# Fitting an antibody to a HEPN domain-containing protein

A small serine sits among the glutamates and leucines of a mostly helical surface, offering both its hydroxyl and its backbone for hydrogen bonds. It belongs to our target, a HEPN domain-containing protein from a Verrucomicrobiota bacterium. All structures and binding changes here come from computation, not laboratory measurement.

Target sequence: MDDTKRQWVRSWLVKAESDLRSARALAGLAEPAKDTAVYHCQQAAEKALKGYLAFRDQPLARTHDLERLLELATELESAFAPLEVQADTLNPYATAFRYPDTLGVHFPSDLEVATAIEHAQTICDFVLDRLPAEARP

Starting antibody Fv: VH: QVQLQQPGAELVKPGASVKLSCKASGYTFTNNDMNWVKQRPGQGLEWIGNINSNSSYTNYNEKFKRKATLTVDTSSSTAYMQLSSLTSDDSAVYYCVRLIFLDEPEAYWGQGTLVTVSA VL: DIVMTQAAPSVSVTPGESVSISCRSSKSVVSRRGIKRLYWFLQRPGQSPQLLIYRGSNRASGVPDRFSGSGSGTAFTLRISRVEAEDVGVYYCLQNRLAPYTFGAGTKLELK

Folding the sequences together gives this model.
Amino acid sequence: MDDTKRQWVRSWLVKAESDLRSARALAGLAEPAKDTAVYHCQQAAEKALKGYLAFRDQPLARTHDLERLLELATELESAFAPLEVQADTLNPYATAFRYPDTLGVHFPSDLEVATAIEHAQTICDFVLDRLPAEARP
Amino acid sequence: QVQLQQPGAELVKPGASVKLSCKASGYTFTNNDMNWVKQRPGQGLEWIGNINSNSSYTNYNEKFKRKATLTVDTSSSTAYMQLSSLTSDDSAVYYCVRLIFLDEPEAYWGQGTLVTVSA
Amino acid sequence: DIVMTQAAPSVSVTPGESVSISCRSSKSVVSRRGIKRLYWFLQRPGQSPQLLIYRGSNRASGVPDRFSGSGSGTAFTLRISRVEAEDVGVYYCLQNRLAPYTFGAGTKLELK
């Protein structure tokens, strides 16, 4: 793997880790920013999957849809298929809290934040395990 | 033109092992899993398992987990399946198969290797 | 494991007529997003299997429109209209919803 590709792949995972770190920090505030935390969980998973696809020499997909990204990864490696559970949890968070929501009833609970963090970490760890050490942050 | 090349036949003794090869050409070998399928004479198809040609991660059908071992050699674009402790129940045709399920699905089968277990 | 059942081991049909082949699964083969993870293969005598139908109802490239697939959940049907001699062989359904991937036992199509 040449230096340019290695740095490109690594940069996706660096950004995914930054999103996870942000999600944990936001969840840990005295007054948690739960909607922002779960948004960062979705972003972490998205960037991890895009990093894997970059490692596999796939074109950059211009999508926030974790289902589509996971389909592309699963075609390359079928072991990704069970991550649909985690992807389904996180996929709505790309847009669900982007704008003020007068309904309020869809605001993430403490449990939903914890689940989102766990599921995003699971996707990130799965991708990292399939990368060579030189492409890991 | 995707091709999966398998030897036509193997004659082996009970209790021995055999290593079947599947040489791929016409595509980037590391792009997909390689699947293996068993077909006994006059009978149906059984999925044995697959191996990812890039990561070497394997998934086995539990029925075959103690029978088959899947490996790959990326330098020769070749997938291998070793069958151990052979019995007459292992006499079958064994296919390697590249399965594409996304967007425009396709299936690329080798010609199969006939394994005959005979004393 | 998802068990795939093709209840008829064989079917006989007069050339030019139609036939249906059934496949049932022990669990739904439809993904959480509604994707039917069900495929049909034909194995002609002496040949490797070939893909006919993907995702329950879509014809693979080069497959004539007299082949059609239908169904959802746990029950699927392959219909062959205007059956020809070249359609003789064994038809298998396959699911890839969950590993291990599993095939039905096959349904042999014969001409009367």

Numbering runs sequentially along each chain. Antibody residues are marked VH or VL, and each variant is compared with the working design, the best so far.

## VH Asn54Phe and Tyr57Asn

What happens to binding with these CDR-H2 substitutions?

Result: It is predicted to rise. VH Asn54 rests against target Arg56, while phenylalanine also covers target Phe55, plausibly a good aromatic match. VH Tyr57 contacts target Asp129 and Arg130; asparagine instead hydrogen-bonds to target Glu77. Either substitution could be responsible, and both enter the working design.

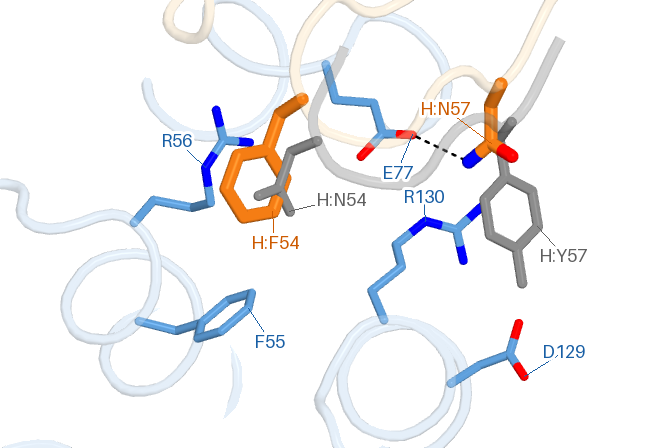
VH Tyr57Asn and Asn54Phe (old side chains gray, new orange) with target Phe55, Arg56, Glu77, Asp129 and Arg130 (blue). Each close-up shows one of several predicted models, with close polar atoms joined by dashes; the text counts only contacts that most of the models share.

## VH Asn31Tyr and Ser55Gln

In which direction does this pair push binding?

Result: Downward, by prediction. In CDR-H1, VH Tyr31 lies against target Leu76 just as asparagine does. The longer VH Gln55 trades serine's hydrogen bond to target Glu77 for one to the backbone of target Arg130, perhaps a poor exchange. Neither is kept.

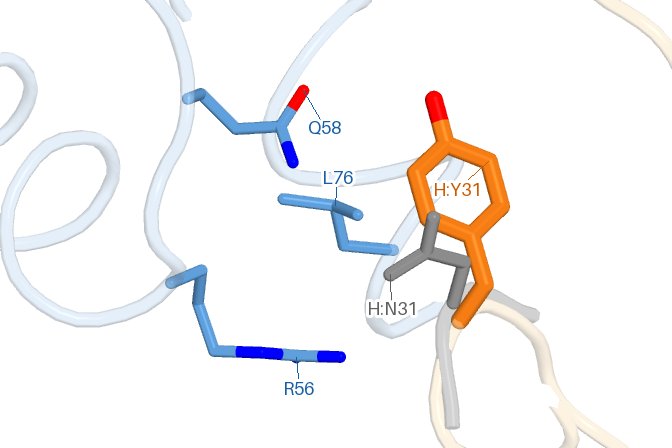
VH Asn31Tyr with target Arg56, Gln58 and Leu76.

## VH Ile100Trp and VL Arg33Tyr

How would you describe their impact on binding?

Result: Strongly negative, most likely. In CDR-H1's light-chain counterpart, CDR-L1, VL Arg33 forms salt bridges with target Asp65 and Glu67. Neutral tyrosine cannot, though it touches Glu67 and hydrogen-bonds to target Asn91. VH Trp100 still meets target Glu75, but its bulk may disturb CDR-H3, where VH Leu102 and Asp103 lose polar contacts. Both are discarded.

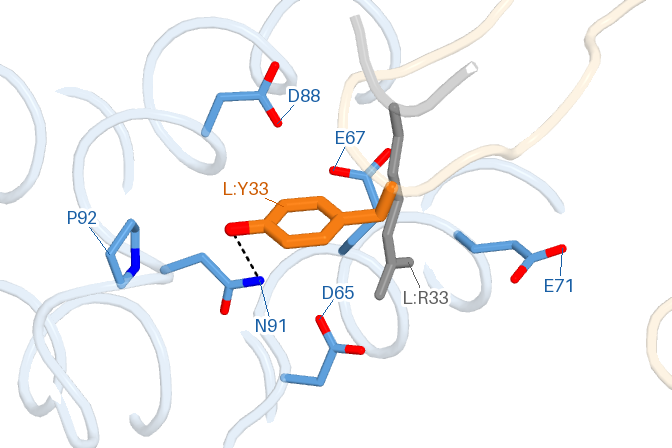
VL Arg33Tyr with target Asp65, Glu67, Glu71, Asp88, Asn91 and Pro92.

## VH Phe54Tyr and Leu102His

Does this variant retain, exceed or fall short of the working design's binding?

Result: It is predicted to fall far short. VH Tyr54 keeps phenylalanine's partners. VH Leu102 nestles against target Glu71, Leu72 and Glu75, whereas the more polar histidine misses Leu72, suggesting a lost hydrophobic fit. VH Asp103 also ends up near target Glu71, a like charge. The working design stands.

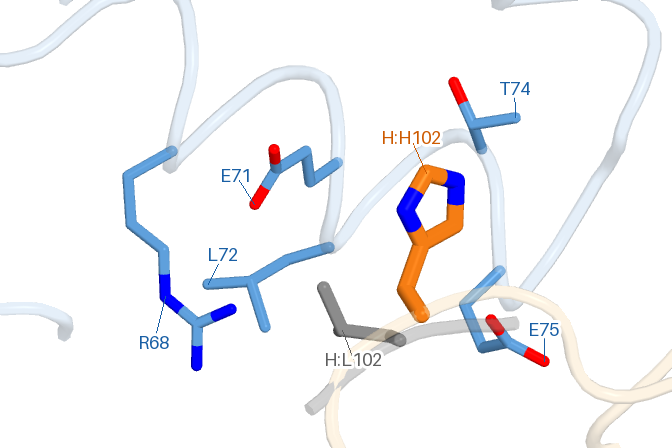
VH Leu102His with target Arg68, Glu71, Leu72, Thr74 and Glu75.

## VH Asp33Ser and Asp103Gln

Does this pair favour or disfavour binding?

Result: It heavily disfavours predicted binding. In the working design, VH Asp33 hydrogen-bonds to the side chain and backbone of target Ser78, and VH Asp103 pairs with target Arg68. Removing both carboxylates may remove anchors, but the variant cannot be placed reliably, so its contacts are unknown. It is dropped.

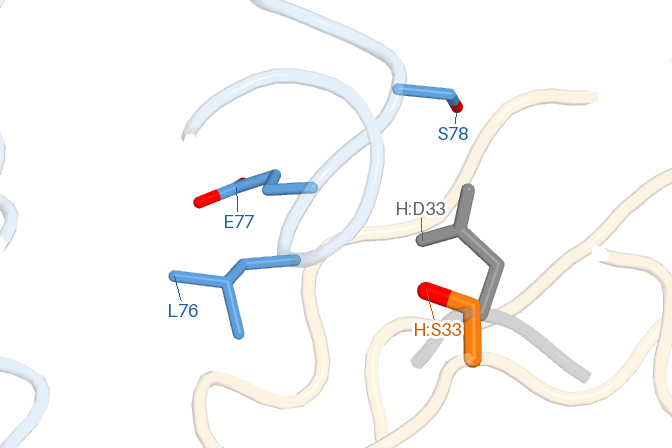
VH Asp33Ser, laid onto the earlier design's pose, with target Leu76, Glu77 and Ser78.

## VH Asn31Ile with VL Ser31Thr, Arg32Ser and Ile35Asn

Does this variant lose or gain affinity?

Result: It gains predicted affinity. VH Ile31 keeps the contact with target Leu76, now with a hydrophobic side chain, and adds a backbone hydrogen bond to target Arg56. VL Thr31 settles against target Glu84 and VL Asn35 hydrogen-bonds to target Glu71, where their predecessors only graze. VL Ser32 replaces a salt bridge to target Asp88 with a hydrogen bond. The credit cannot be divided, and all four are carried forward.

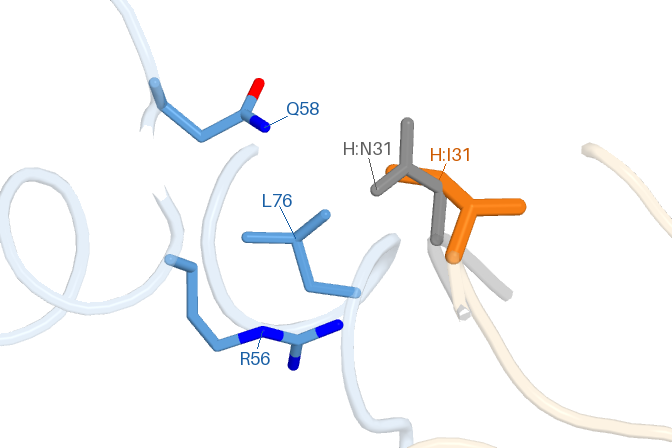
VH Asn31Ile with target Arg56, Gln58 and Leu76.

## VH Asp33Asn, Asn57Ser and Asp103Val with VL Tyr101Leu

What happens to binding after these four substitutions?

Result: It likely drops sharply. The replaced VH residues bond to target Ser78, Glu77 and Arg68 respectively, while VL Tyr101 brushes Ser78. Even asparagine, so similar to aspartate in shape, lacks its charge. No dependable binding arrangement emerges to show which change matters, and none is kept.

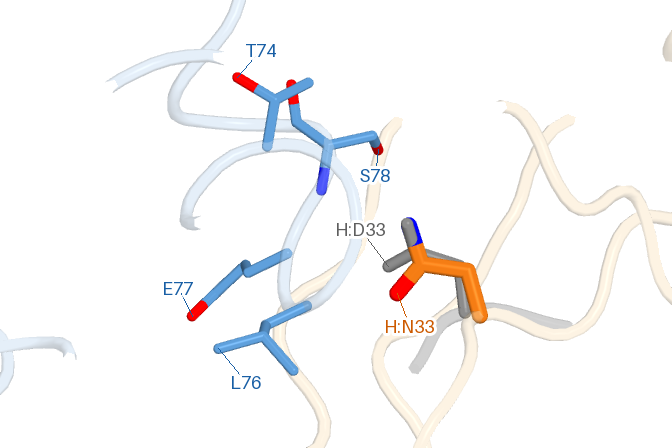
VH Asp33Asn, laid onto the earlier design's pose, with target Thr74, Leu76, Glu77 and Ser78.

## VH Asn32His and Asp33Gln

Which way do these CDR-H1 neighbours push binding?

Result: Steeply downward, in the model. VH Asn32 contacts target Glu75 and Leu76, but histidine finds no stable partner. VH Gln33 still bonds to target Ser78 and spreads across Glu75 to Glu77, yet VH Ile31 and Ser55 lose their holds. The larger side chains may displace the surrounding loops. The pair is set aside.

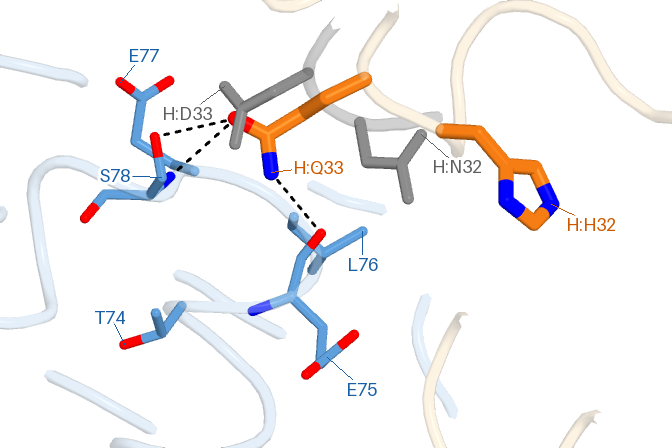
VH Asp33Gln and Asn32His with target Thr74, Glu75, Leu76, Glu77 and Ser78.

## VH Asn52Ser and Phe54His

What is their impact on binding?

Result: Very negative, most likely. VH Asn52 hydrogen-bonds to the backbone of target Leu76; serine, perhaps too short, only touches target Glu77. VH His54 stays against target Phe55 and Arg56 and adds a hydrogen bond to the latter, but VH Ile31 slips off Leu76. Neither is adopted.

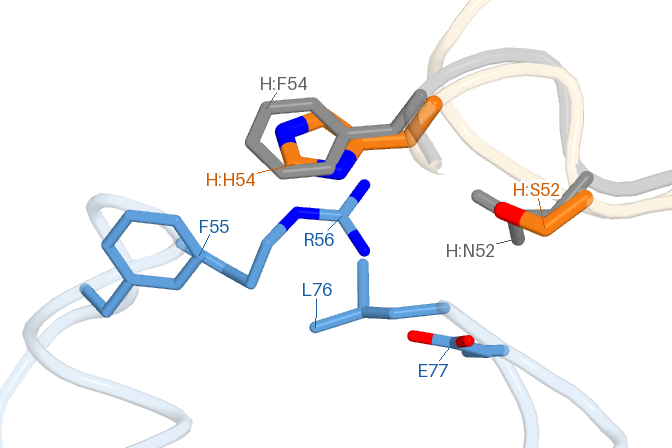
VH Phe54His and Asn52Ser with target Phe55, Arg56, Leu76 and Glu77.

## VH Phe101Asp and Leu102Val

Does this CDR-H3 variant match, exceed or fall short of the working design?

Result: Its computed binding falls short. Both positions keep their backbone hydrogen bonds to target Glu75, but VH Asp101 puts a negative charge beside that glutamate, and the shorter VH Val102 misses target Leu72. Either could outweigh the contacts VL Ser32 gains with target Glu84. The working design is unchanged.

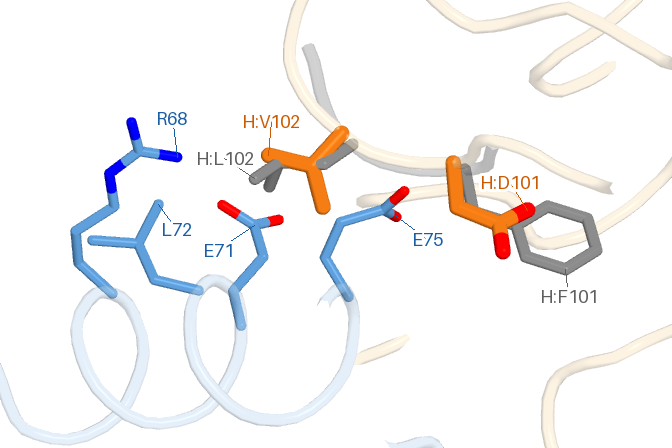
VH Leu102Val and Phe101Asp with target Arg68, Glu71, Leu72 and Glu75.

## VL Ser32Arg and Arg97Glu

Do these substitutions favour or disfavour binding?

Result: They are expected to disfavour it. In CDR-L3, VL Arg97 forms a salt bridge with target Glu84, and glutamate probably turns attraction into repulsion. The restored VL Arg32 leans on target Asp88 without serine's hydrogen bond or its own former salt bridge. Both are left behind.

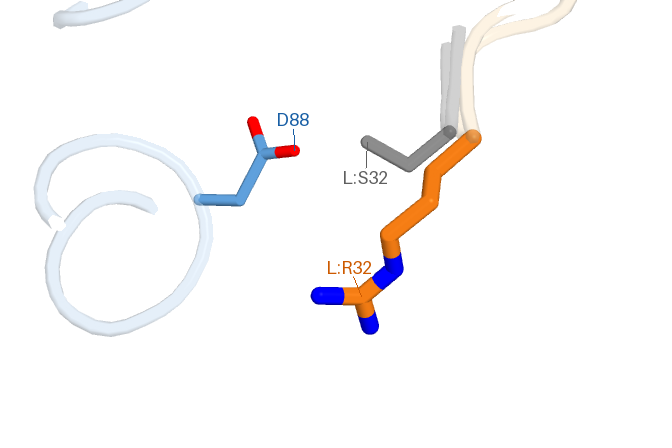
VL Ser32Arg with target Asp88.

## VH Asp33Glu, Phe101Arg and Leu102Phe with VL Ser32Glu

Is affinity lost or gained here?

Result: A large loss is predicted. The original residues hold target Ser78, Glu75, Leu72 and Asp88, and the variant yields no trustworthy placement. Longer or bulkier VH side chains could crowd the site, and VL Glu32 could repel Asp88, but these remain guesses. None is retained.

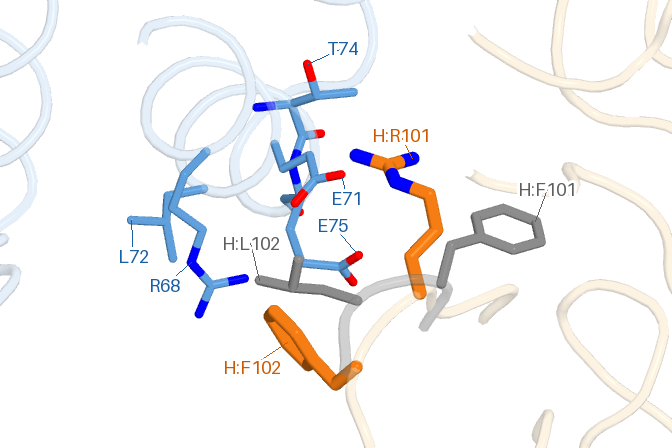
VH Leu102Phe and Phe101Arg, laid onto the earlier design's pose, with target Arg68, Glu71, Leu72, Thr74 and Glu75.

## VH Glu104Lys and VL Asn96Ser

What happens to binding when these CDR3 positions change?

Result: It likely goes up. Neither position steadily touches the target, before or after, so direct contacts do not explain this. Lysine may suit the acidic surface, or the loops may resettle. VH Phe101 now lies against target Glu75 and Ser78, while VH Asn32 and Leu102 lose hydrogen bonds to Glu75 and VH Asp103 loses its salt bridge to target Arg68. Both join the working design.

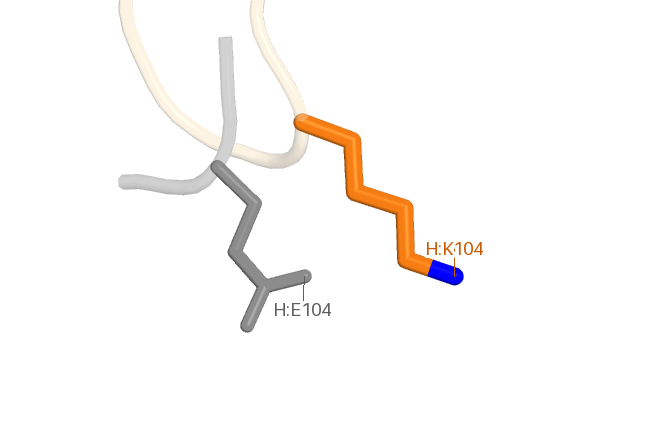
VH Glu104Lys, with no target residue close enough to draw.

## VH Asn32Asp and Leu102Lys

In which direction do these new charges push binding?

Result: Downward, as modelled. VH Asp32 loosens asparagine's contact with target Leu76. VH Lys102 keeps target Glu75 but leaves Glu71 and Leu72, forming no salt bridge, and VH Phe101 loses its backbone bond to Glu75. Opposite charge seems a poor replacement for leucine's fit. Neither is kept.

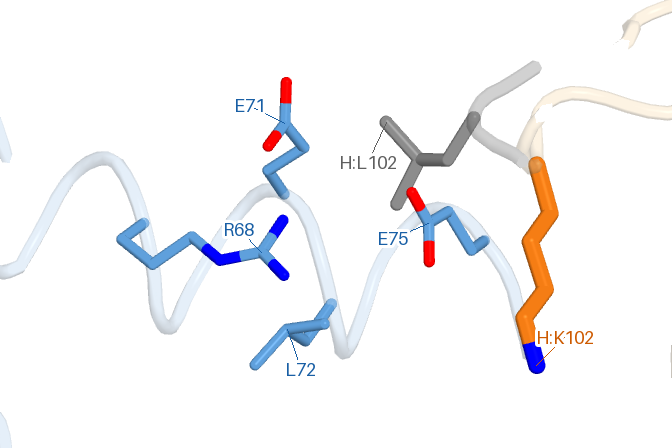
VH Leu102Lys with target Arg68, Glu71, Leu72 and Glu75.

## VH Asn50Gln and Asn52Ala

How would you describe this pair's effect on binding?

Result: Strongly negative, by prediction. VH Gln50 preserves the hydrogen bond to target Ser78, but the methyl of VH Ala52 cannot bond to target Leu76's backbone. VH Ile31, Asn32 and Phe101 also shed contacts, and salt bridges regained elsewhere apparently do not compensate. The pair is rejected.

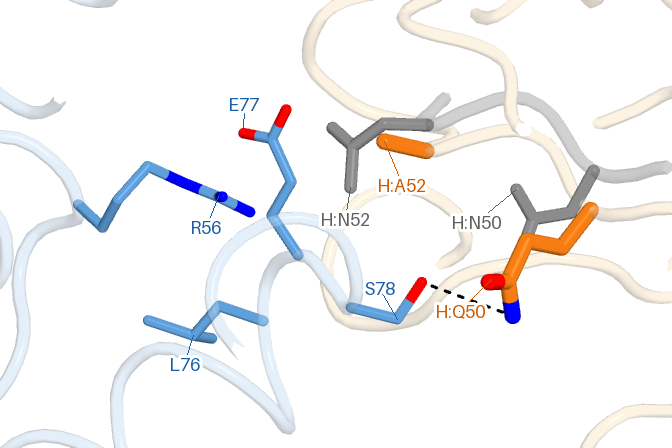
VH Asn52Ala and Asn50Gln with target Arg56, Leu76, Glu77 and Ser78.

## What this target wants

The best design carries VH Asn31Ile, Asn54Phe, Tyr57Asn and Glu104Lys with VL Ser31Thr, Arg32Ser, Ile35Asn and Asn96Ser. Its predicted binding is far better than the starting design's, and its interface is confidently modelled.

Final sequence: VH: QVQLQQPGAELVKPGASVKLSCKASGYTFTINDMNWVKQRPGQGLEWIGNINSFSSNTNYNEKFKRKATLTVDTSSSTAYMQLSSLTSDDSAVYYCVRLIFLDKPEAYWGQGTLVTVSA VL: DIVMTQAAPSVSVTPGESVSISCRSSKSVVTSRGNKRLYWFLQRPGQSPQLLIYRGSNRASGVPDRFSGSGSGTAFTLRISRVEAEDVGVYYCLQSRLAPYTFGAGTKLELK

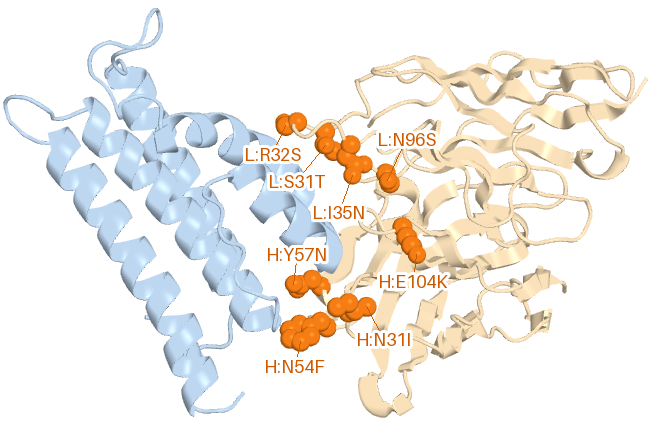
The final complex, with the target pale blue, the antibody pale orange and side chains that differ from the start as orange spheres.

Because substitutions always come in groups, lessons about single positions are inferences. The predictions favour compact polar side chains around target Leu76 to Ser78: VH Asp33 and Asn50 for Ser78, VH Asn52 for the Leu76 backbone, and VH Ser55 and Asn57 for Glu77. Every variant replacing VH Asp33 or Asn52 fares far worse.

They also favour hydrophobic cover, with VH Phe54 on target Phe55 and Arg56, VH Ile31 on Leu76, VH Phe101 on Glu75 and Ser78, and VH Leu102 reaching Leu72. Along the acidic flank, they favour VL Arg33 near target Asp65 and Glu71, VL Arg97 at Glu84, and a small hydroxyl at VL Ser32 for Glu84 and Asp88.

The changes to avoid, on these predictions, are new negative charges beside target Glu75 or Glu84, larger side chains at VH positions 32 and 33, and replacements that give up the leucine's fit at VH position 102.